The target is a SnoaL-like domain-containing protein from the Asgard group.

Target sequence: MLTTNPKLIAEVKSFFEEFVAAYPKDDLDRYLNLFSQDENLVMFGTSHKWLGWEEYKTAPAEEKERLGEITLTYDWLKINTHESVAWIASEVKVQFKVGEEWRIIPARLTGVVKKFQDKWKIVQGHISVSG

Starting minibinder sequence: MFIARLTERIMRAFGVSPSDDTVAFHVYFAASDFAARLGPEAVRREFEAAEGDDAALRRLAHAIDPRLIPILERRFRENQ

Here is the predicted structure of the unmutated complex.
């Protein structure tokens, strides 16, 4: 039986706000430190997948190089918690630049975060954009 | 830069407006990734050779990422 824990929900919401704020900027370490850096991490991007930290650790820098800085905002966020694990879903807006034109698109985001020694880390993530 | 122009020309080759932000995202991201893997100058040369020929641009889109084809074709049909 799932139980609601307002403290854990607030912690996960704060973590998500940090994730959005840190989404690849000049300080890539801020973003990278949000992830569980082990072989069990799974990340799905819009057209790529990464199995484990060794594959994923260079992906944010590569994305920033290809697309420039990306700004995320979210329209809604749903958080469920059980013990030290939380799963989230959100609809986000992705702002990026093509040449000199800024563009904004909707995307869907889901993720799983786990609390390790009082710190939340992403253990699985998925972002998709409609075709 | 040429990736943005390549993106617009591919979209036009499939009859899709370059102002379609979602399709532009897919094409631009795939083209940027392709250029990073193969070298930007090599991809620039492929684009320049194909730029005036819609059929060549559609073949280039396939070479960039075959998954772009159903995206571009579906959007064209949706806008008919």
């Amino acid at each position: 039986m799932l139980t609601t824990n307002p403290k854990l929900i607030a912690e996960v919401k704060s973590f998500f706000e940090e994730f959005v704020a840190a989404y690849p900027k000049d300080d890539l370490d801020r973003y990278l430190n949000l992830f569980s850096q082990d072989e069990n991490l799974v990340m799905f991007g819009t057209s790529h997948k990464w199995l484990g930290w060794e594959e994923y650790k260079t992906a944010p820098a590569e994305e920033k190089e290809r697309l420039g800085e990306i700004t995320l905002t979210y329209d809604w966020l749903k958080i469920n918690t059980h013990e030290s694990v939380a799963w989230i879903a959100s609809e986000v807006k992705v702002q990026f630049k093509v040449g000199e034109e800024w563009r904004i698109i909707p995307a869907r985001l889901t993720g799983v975060v786990k609390k390790f020694q009082d710190k939340w880390k992403i253990v699985q993530g998925h972002i998709s954009v409609s075709g | 830069m040429f990736i943005a122009r390549l993106t617009e020309r591919i979209m036009r080759a499939f009859g899709v407006s370059p102002s379609d932000d979602t399709v532009a995202f897919h094409v631009y991201f795939a083209a940027s990734d392709f250029a990073a893997r193969l070298g930007p100058e090599a991809v620039r040369r492929e684009f320049e050779a194909a730029e005036g020929d819609d059929a060549a641009l559609r073949r280039l889109a396939h070479a960039i990422d075959p998954r772009l084809i159903p995206i571009l074709e579906r959007r064209f049909r949706e806008n008919q």

Every structure and binding outcome here is predicted from a modelled interface, not measured.

## Candidate 1

Suppose we make the swaps P18->D/F29->W in the binder. Is that an upgrade?

Result: No, a predicted downgrade. Loop position 18 keeps its backbone hydrogen bond to the target's R103. In helix 2, W29 lies against target H48 and L67, as F29 does, and adds E63. These contacts don't explain the loss, and the starting design stays.

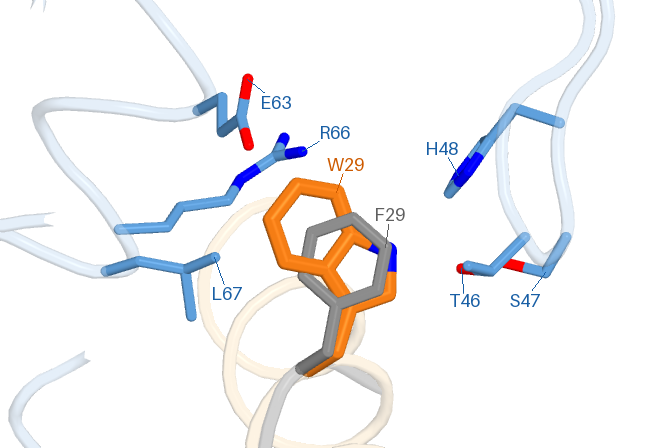
F29->W near target H48, E63 and L67, with the old side chain gray, the new one orange and target residues blue. Only one of the repeated predictions is pictured each time, with dashes for its possible hydrogen bonds; the discussion ignores those that don't recur across predictions.

## Candidate 2

Is binding worse or better with D20->E?

Result: Worse, by prediction. This loop residue only grazes the target's R103, before and after. The swap keeps the charge and adds one carbon, and the contacts offer no reason for the decline.

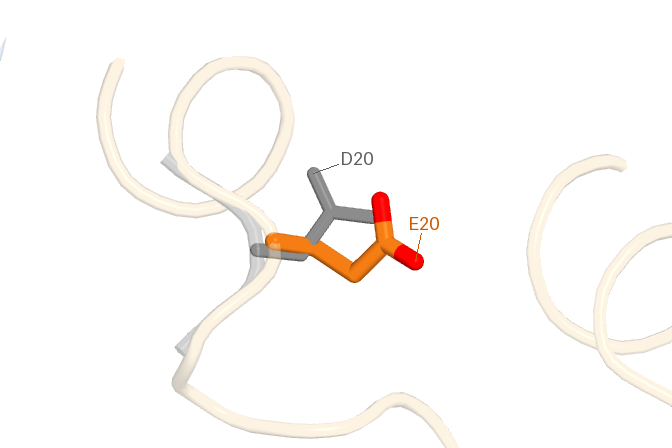
D20->E, with no target residue near enough to draw.

## Candidate 3

Should we prioritize S19->Y/H26->V when choosing binders to make?

Result: No, predicted binding falls sharply, and the complex cannot be modelled with confidence. Loop residue S19 only brushes target R103, whereas H26, in helix 2, rests on target V129 and hydrogen-bonds to the S130 backbone. Valine's side chain cannot make that bond, though either swap could be responsible.

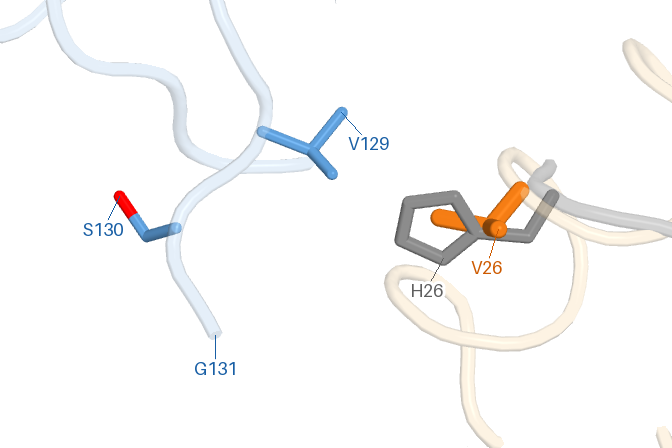
H26->V beside target V129, S130 and G131.

## Candidate 4

Will the target be bound less tightly after F29->Q/A36->Y?

Result: No, more tightly in the model. Q29 gives up phenylalanine's packing on target H48, keeps L67, and hydrogen-bonds to T46 and S47, whose hydroxyl groups make this a plausible home for an amide. Farther along helix 2, alanine hardly reaches target R66, but Y36 lies against both E65 and R66. Either swap may help, and together they give the best design so far.

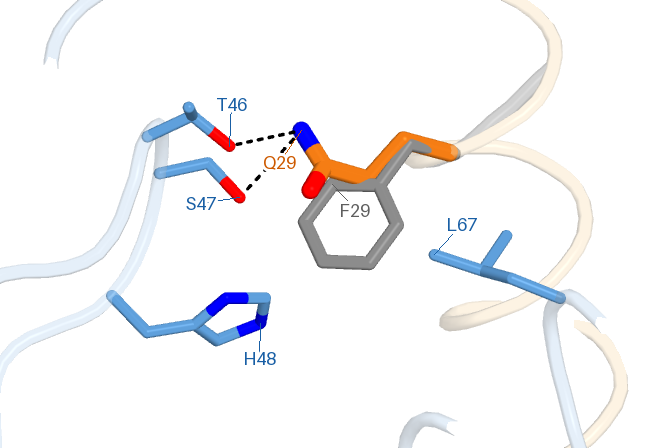
F29->Q among target T46, S47, H48 and L67.

## Candidate 5

Suppose we try Y36->V/I71->D. Does that improve binding?

Result: No, it is a large predicted downgrade, with no reliable placement on the target. Valine is probably too short to cover target E65 and R66 as Y36 does. In helix 5, aspartate puts a charge where I71 touches target G131, near the chain's negatively charged end. We cannot separate the two effects.

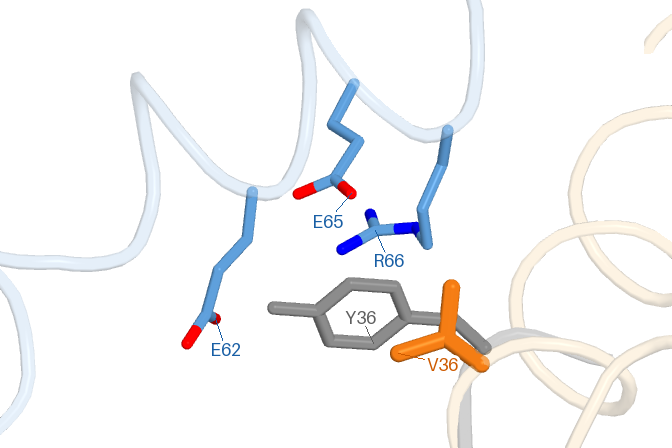
Y36->V overlaid on the earlier design's pose, near target E62, E65 and R66.

## Candidate 6

Does A4->L/F25->S make binding worse or better?

Result: Far worse, the prediction says, and the binding mode becomes uncertain. F25, in helix 2, nestles among target T46, F96, I105 and V129, a largely hydrophobic patch that small, polar serine is unlikely to fill. Leucine also adds bulk in helix 1, where A4 already meets target V98.

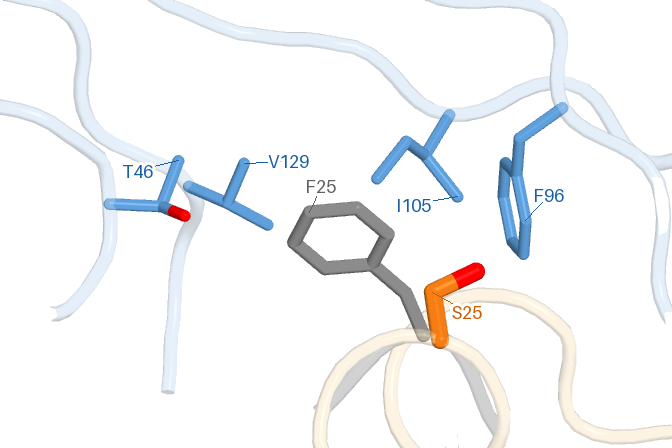
F25->S overlaid on the earlier design's pose, among target T46, F96, I105 and V129.

## Candidate 7

Does A4->M/R67->Q deserve priority?

Result: No, expected binding drops steeply, and no dependable complex emerges. Methionine may crowd target V98, where alanine fits. The binder's R67, in helix 5, only skims target S47, but removing its charge could matter in ways the contacts don't show.

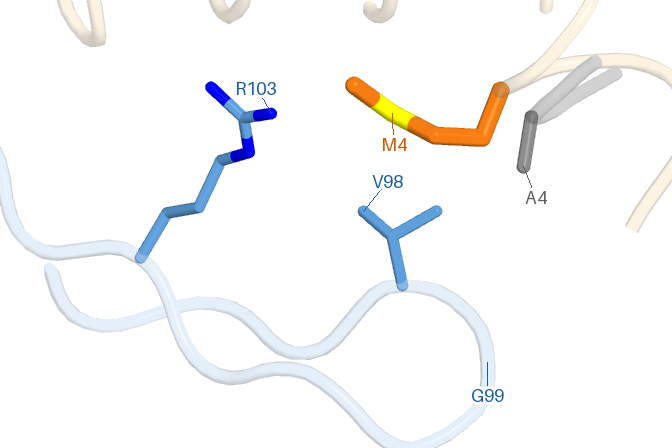
A4->M near target V98, G99 and R103.

## Candidate 8

Will the binder hold less tightly after Y36->T?

Result: Yes, less tightly, as modelled. Tyrosine's ring lies against the long side chains of target E65 and R66, while threonine scarcely reaches R66. This lone swap shows that tyrosine is favored over threonine here, probably for the surface it covers.

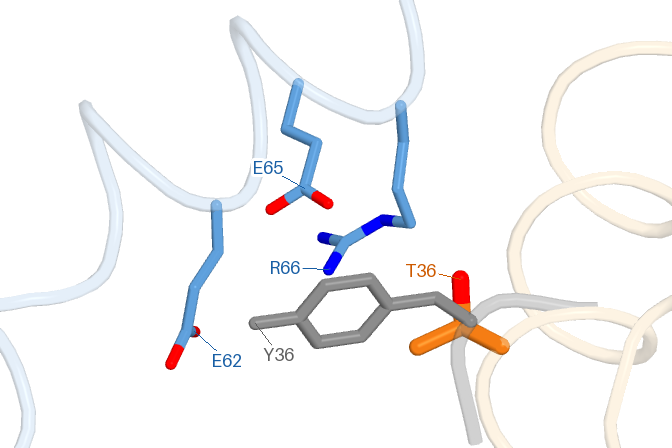
Y36->T beside target E62, E65 and R66.

## Candidate 9

Suppose we introduce F25->M/I71->V. Is that a step up?

Result: No, a long step down in predicted binding, without a trustworthy pose. Both swaps stay hydrophobic, but flexible methionine may not replace a flat ring against target F96 and its neighbors. Valine also shortens the side chain touching target G131, so the cause remains open.

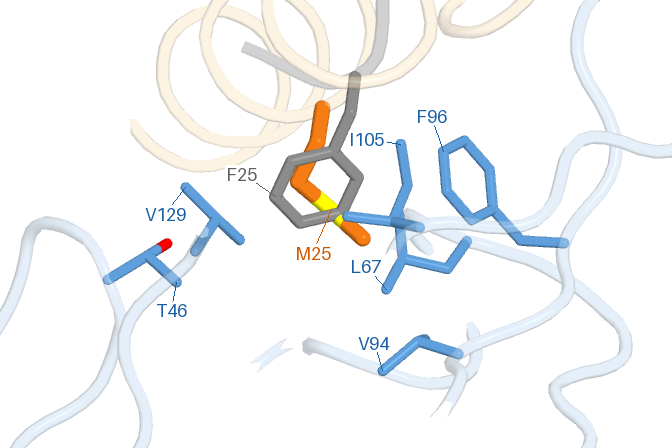
M25 from the F25->M swap, with target T46, L67, V94, F96, I105 and V129.

## Candidate 10

Is binding weaker or stronger with D21->Q/Y28->W?

Result: Much weaker in the prediction, which settles on no convincing arrangement. Both positions are in helix 2. D21 forms a salt bridge with target R103, which neutral glutamine cannot do. Y28 sits against target L67 and V98, where tryptophan may be too large. Either could account for the loss.

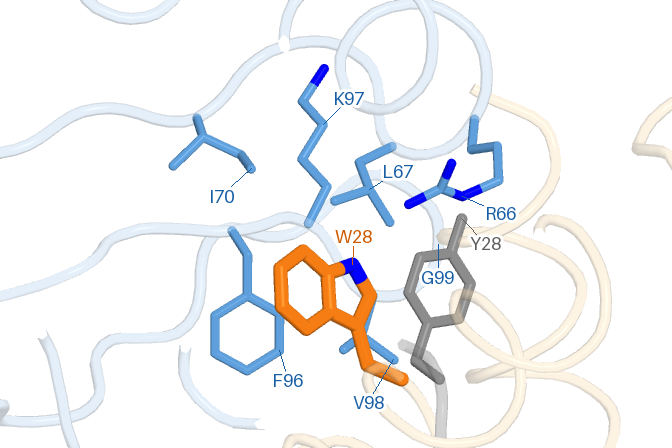
Y28->W near target R66, L67, F96 and V98.

## Candidate 11

Should A24->I be high on our list?

Result: Yes, predicted binding rises. In helix 2, alanine touches only target R103; isoleucine keeps that contact and extends to V98. The larger hydrophobic side chain probably fills spare room against the target's strands. The gain belongs to this swap alone, and the candidate becomes the best design so far.

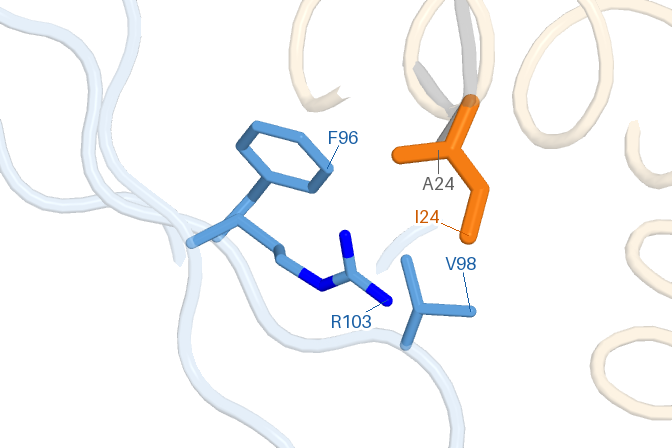
A24->I against target F96, V98 and R103.

## Candidate 12

Does the grip on the target loosen after H26->V?

Result: Yes, greatly, by prediction. Histidine rests against target V129, but valine hardly touches it, and a new contact between binder T22 and V129 does not compensate. The ring's reach seems important. This swap is costly alone, so it may also explain candidate 3.

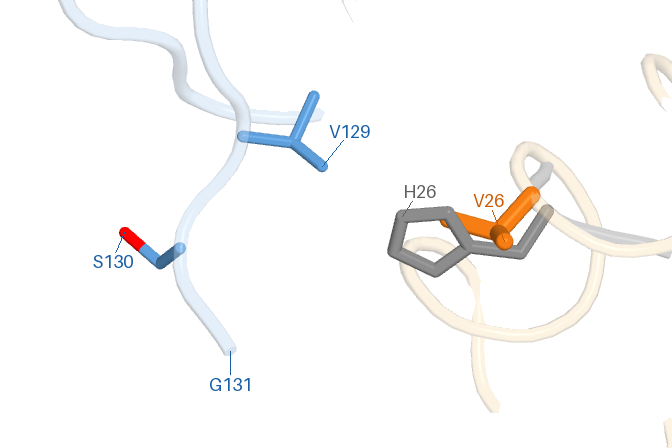
H26->V next to target V129, S130 and G131.

## Candidate 13

Suppose we swap in F25->N. Is that an upgrade?

Result: No, a major predicted downgrade, leaving the binder's position in doubt. Asparagine offers a short, polar amide to the patch formed by target T46, F96, I105 and V129. This time the loss is traceable to position 25. With the serine and methionine candidates, it suggests that the patch needs a large hydrophobic ring.

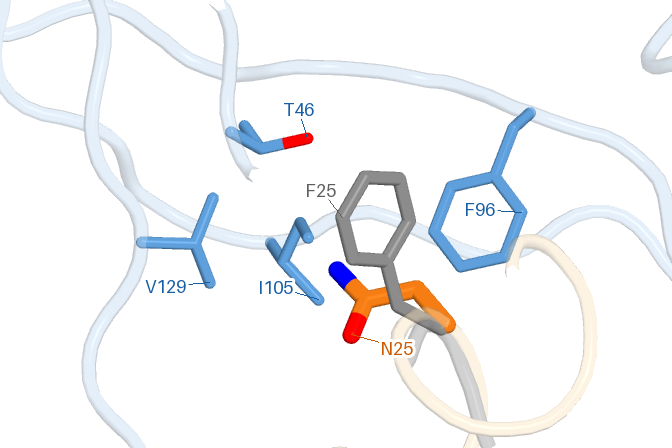
F25->N overlaid on the earlier design's pose, with target T46, F96, I105 and V129.

## Candidate 14

Do we get worse or better binding with A4->I/T22->I?

Result: Far worse, as computed. I4 touches target G99 as well as V98. In helix 2, I22 brushes target I105, V129 and S130, as threonine does, plus G131. Binder R67 and I71 also settle against target S47 and G131, respectively. These added contacts don't explain the drop. Every candidate enlarging A4 fares badly, though each carries a second swap.

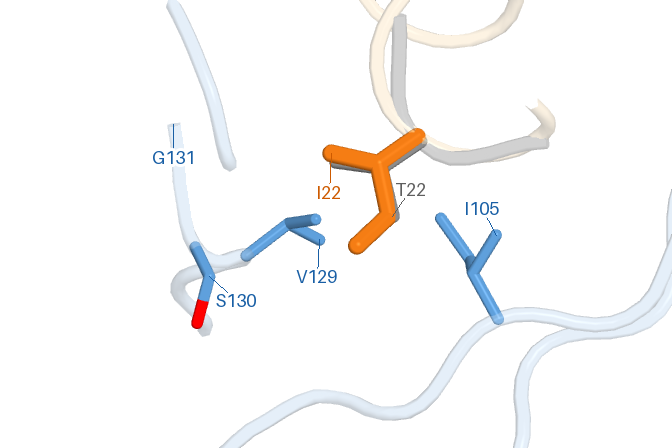
T22->I near target I105, V129, S130 and G131.

## Candidate 15

Is I24->M/I71->M worth prioritizing?

Result: No, modelled binding falls. M24 meets target V98 and R103 just as isoleucine does, and position 71 has no consistent target contact with either residue. Methionine's flexibility might carry a cost, but the contacts leave this result unexplained.

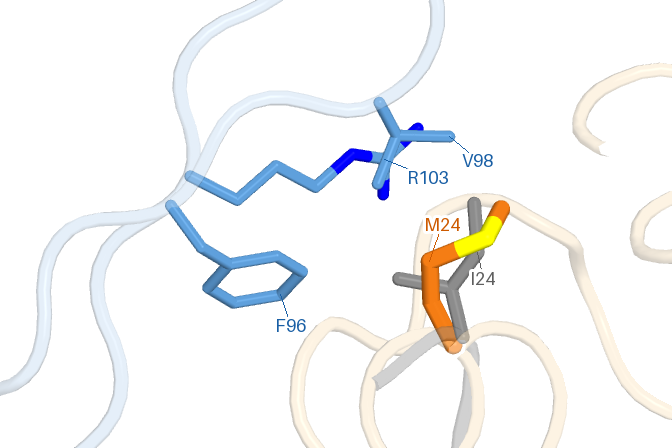
I24->M beside target F96, V98 and R103.

## Candidate 16

Will the target be held less tightly after I24->V/Y36->A?

Result: No, about equally tightly in the model. Valine preserves the contacts with target V98 and R103. Alanine retains target R66 but loses E62 and E65, both touched by Y36 at this stage. Tyrosine is therefore not indispensable, despite candidate 8: alanine may suit the helix better than threonine, or V24 may offset a loss. We keep I24 and Y36.

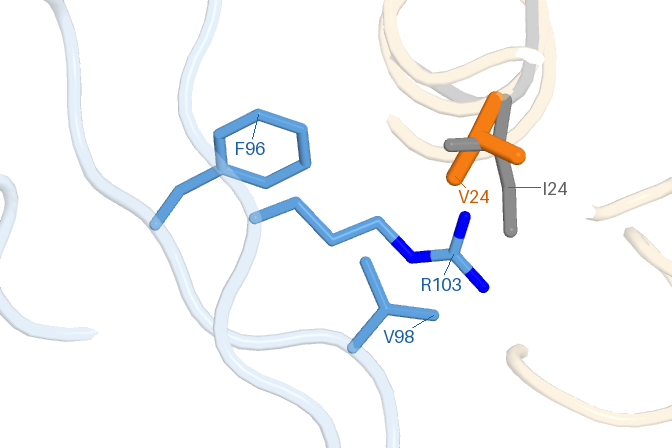
I24->V with target F96, V98 and R103.

## Candidate 17

Suppose we choose I24->F/D33->Y. Does binding benefit?

Result: No, the predicted downgrade is large. F24 adds target F96 to V98 and R103, but binder A4 loses touch with V98, perhaps through crowding. In helix 2, D33 hydrogen-bonds to target H48 and forms a salt bridge with R66, whereas tyrosine merely leans on both. Losing those polar bonds is another plausible cause.

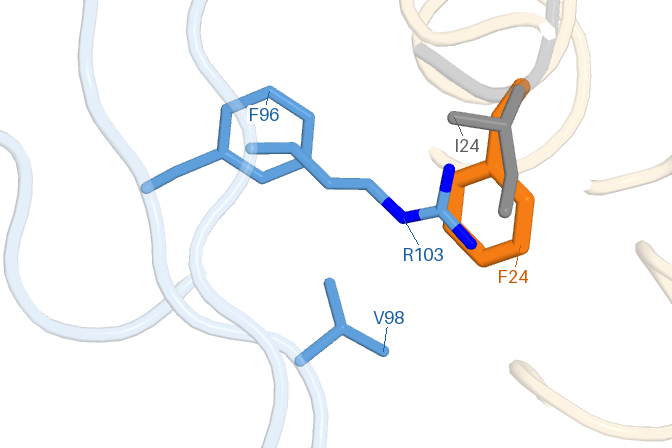
I24->F against target F96, V98 and R103.

## Candidate 18

Is binding worse or better with Y28->F/Q29->D?

Result: Better, by prediction, and we carry both swaps forward. F28 stays against target L67 and V98, hydrophobic partners that have no need of a hydroxyl. D29 loses the hydrogen bond to target S47, keeps the one to T46, and gains a salt bridge and a backbone hydrogen bond with R66. Binder S32 now hydrogen-bonds to R66 too. Pairing an acid with this arginine plausibly helps, although neither swap is tested alone.

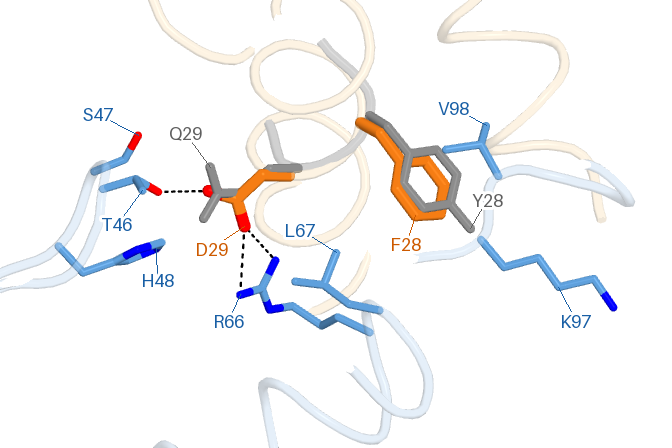
Y28->F/Q29->D near target T46, S47, R66, L67 and V98.

## What the target wants

Candidate 18 is the best design overall, with a confidently modelled interface and far better predicted binding than the start. It carries A24->I/Y28->F/F29->D/A36->Y.

Final sequence: MFIARLTERIMRAFGVSPSDDTVIFHVFDAASDFAYRLGPEAVRREFEAAEGDDAALRRLAHAIDPRLIPILERRFRENQ

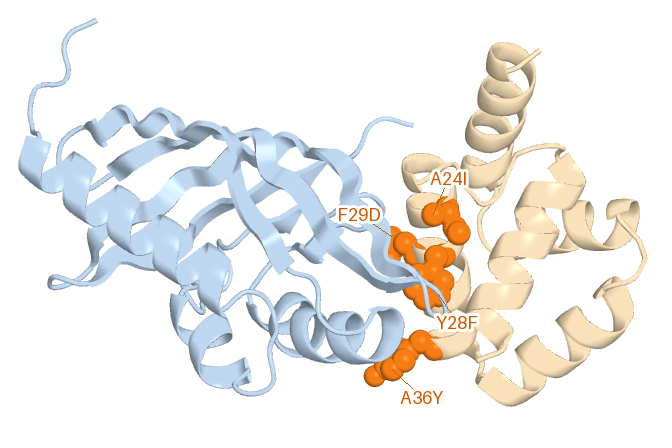
The final complex, with the target pale blue, the binder pale orange and side chains that differ from the start as orange spheres.

The predictions favor a binder whose helix 2 carries most of the interface. Its hydrophobic center is F25 against target T46, F96, I105 and V129, supported by phenylalanine at 28 against L67 and V98, and a medium, branched side chain at 24, isoleucine or possibly valine. Histidine is favored at 26, where it meets target V129 and the S130 backbone.

Around that center, the favored design uses acids: D21 for target R103, D29 for T46 and R66, and D33 for H48. Binder S32 and Y36 also engage R66, with tyrosine preferred to threonine but not essential. Outside this helix, A4 touches target V98, while P18 and R75 make backbone hydrogen bonds involving target R103 and G131, respectively.

The predictions argue most directly against a small polar residue at 25, valine at 26, threonine at 36 and glutamate at 20. From paired swaps, they also caution against enlarging A4, putting bulkier rings at 24 or 28, and removing the charges at 21 or 33. Extra contact alone does not ensure better predicted binding; shape and chemistry have to match the patch.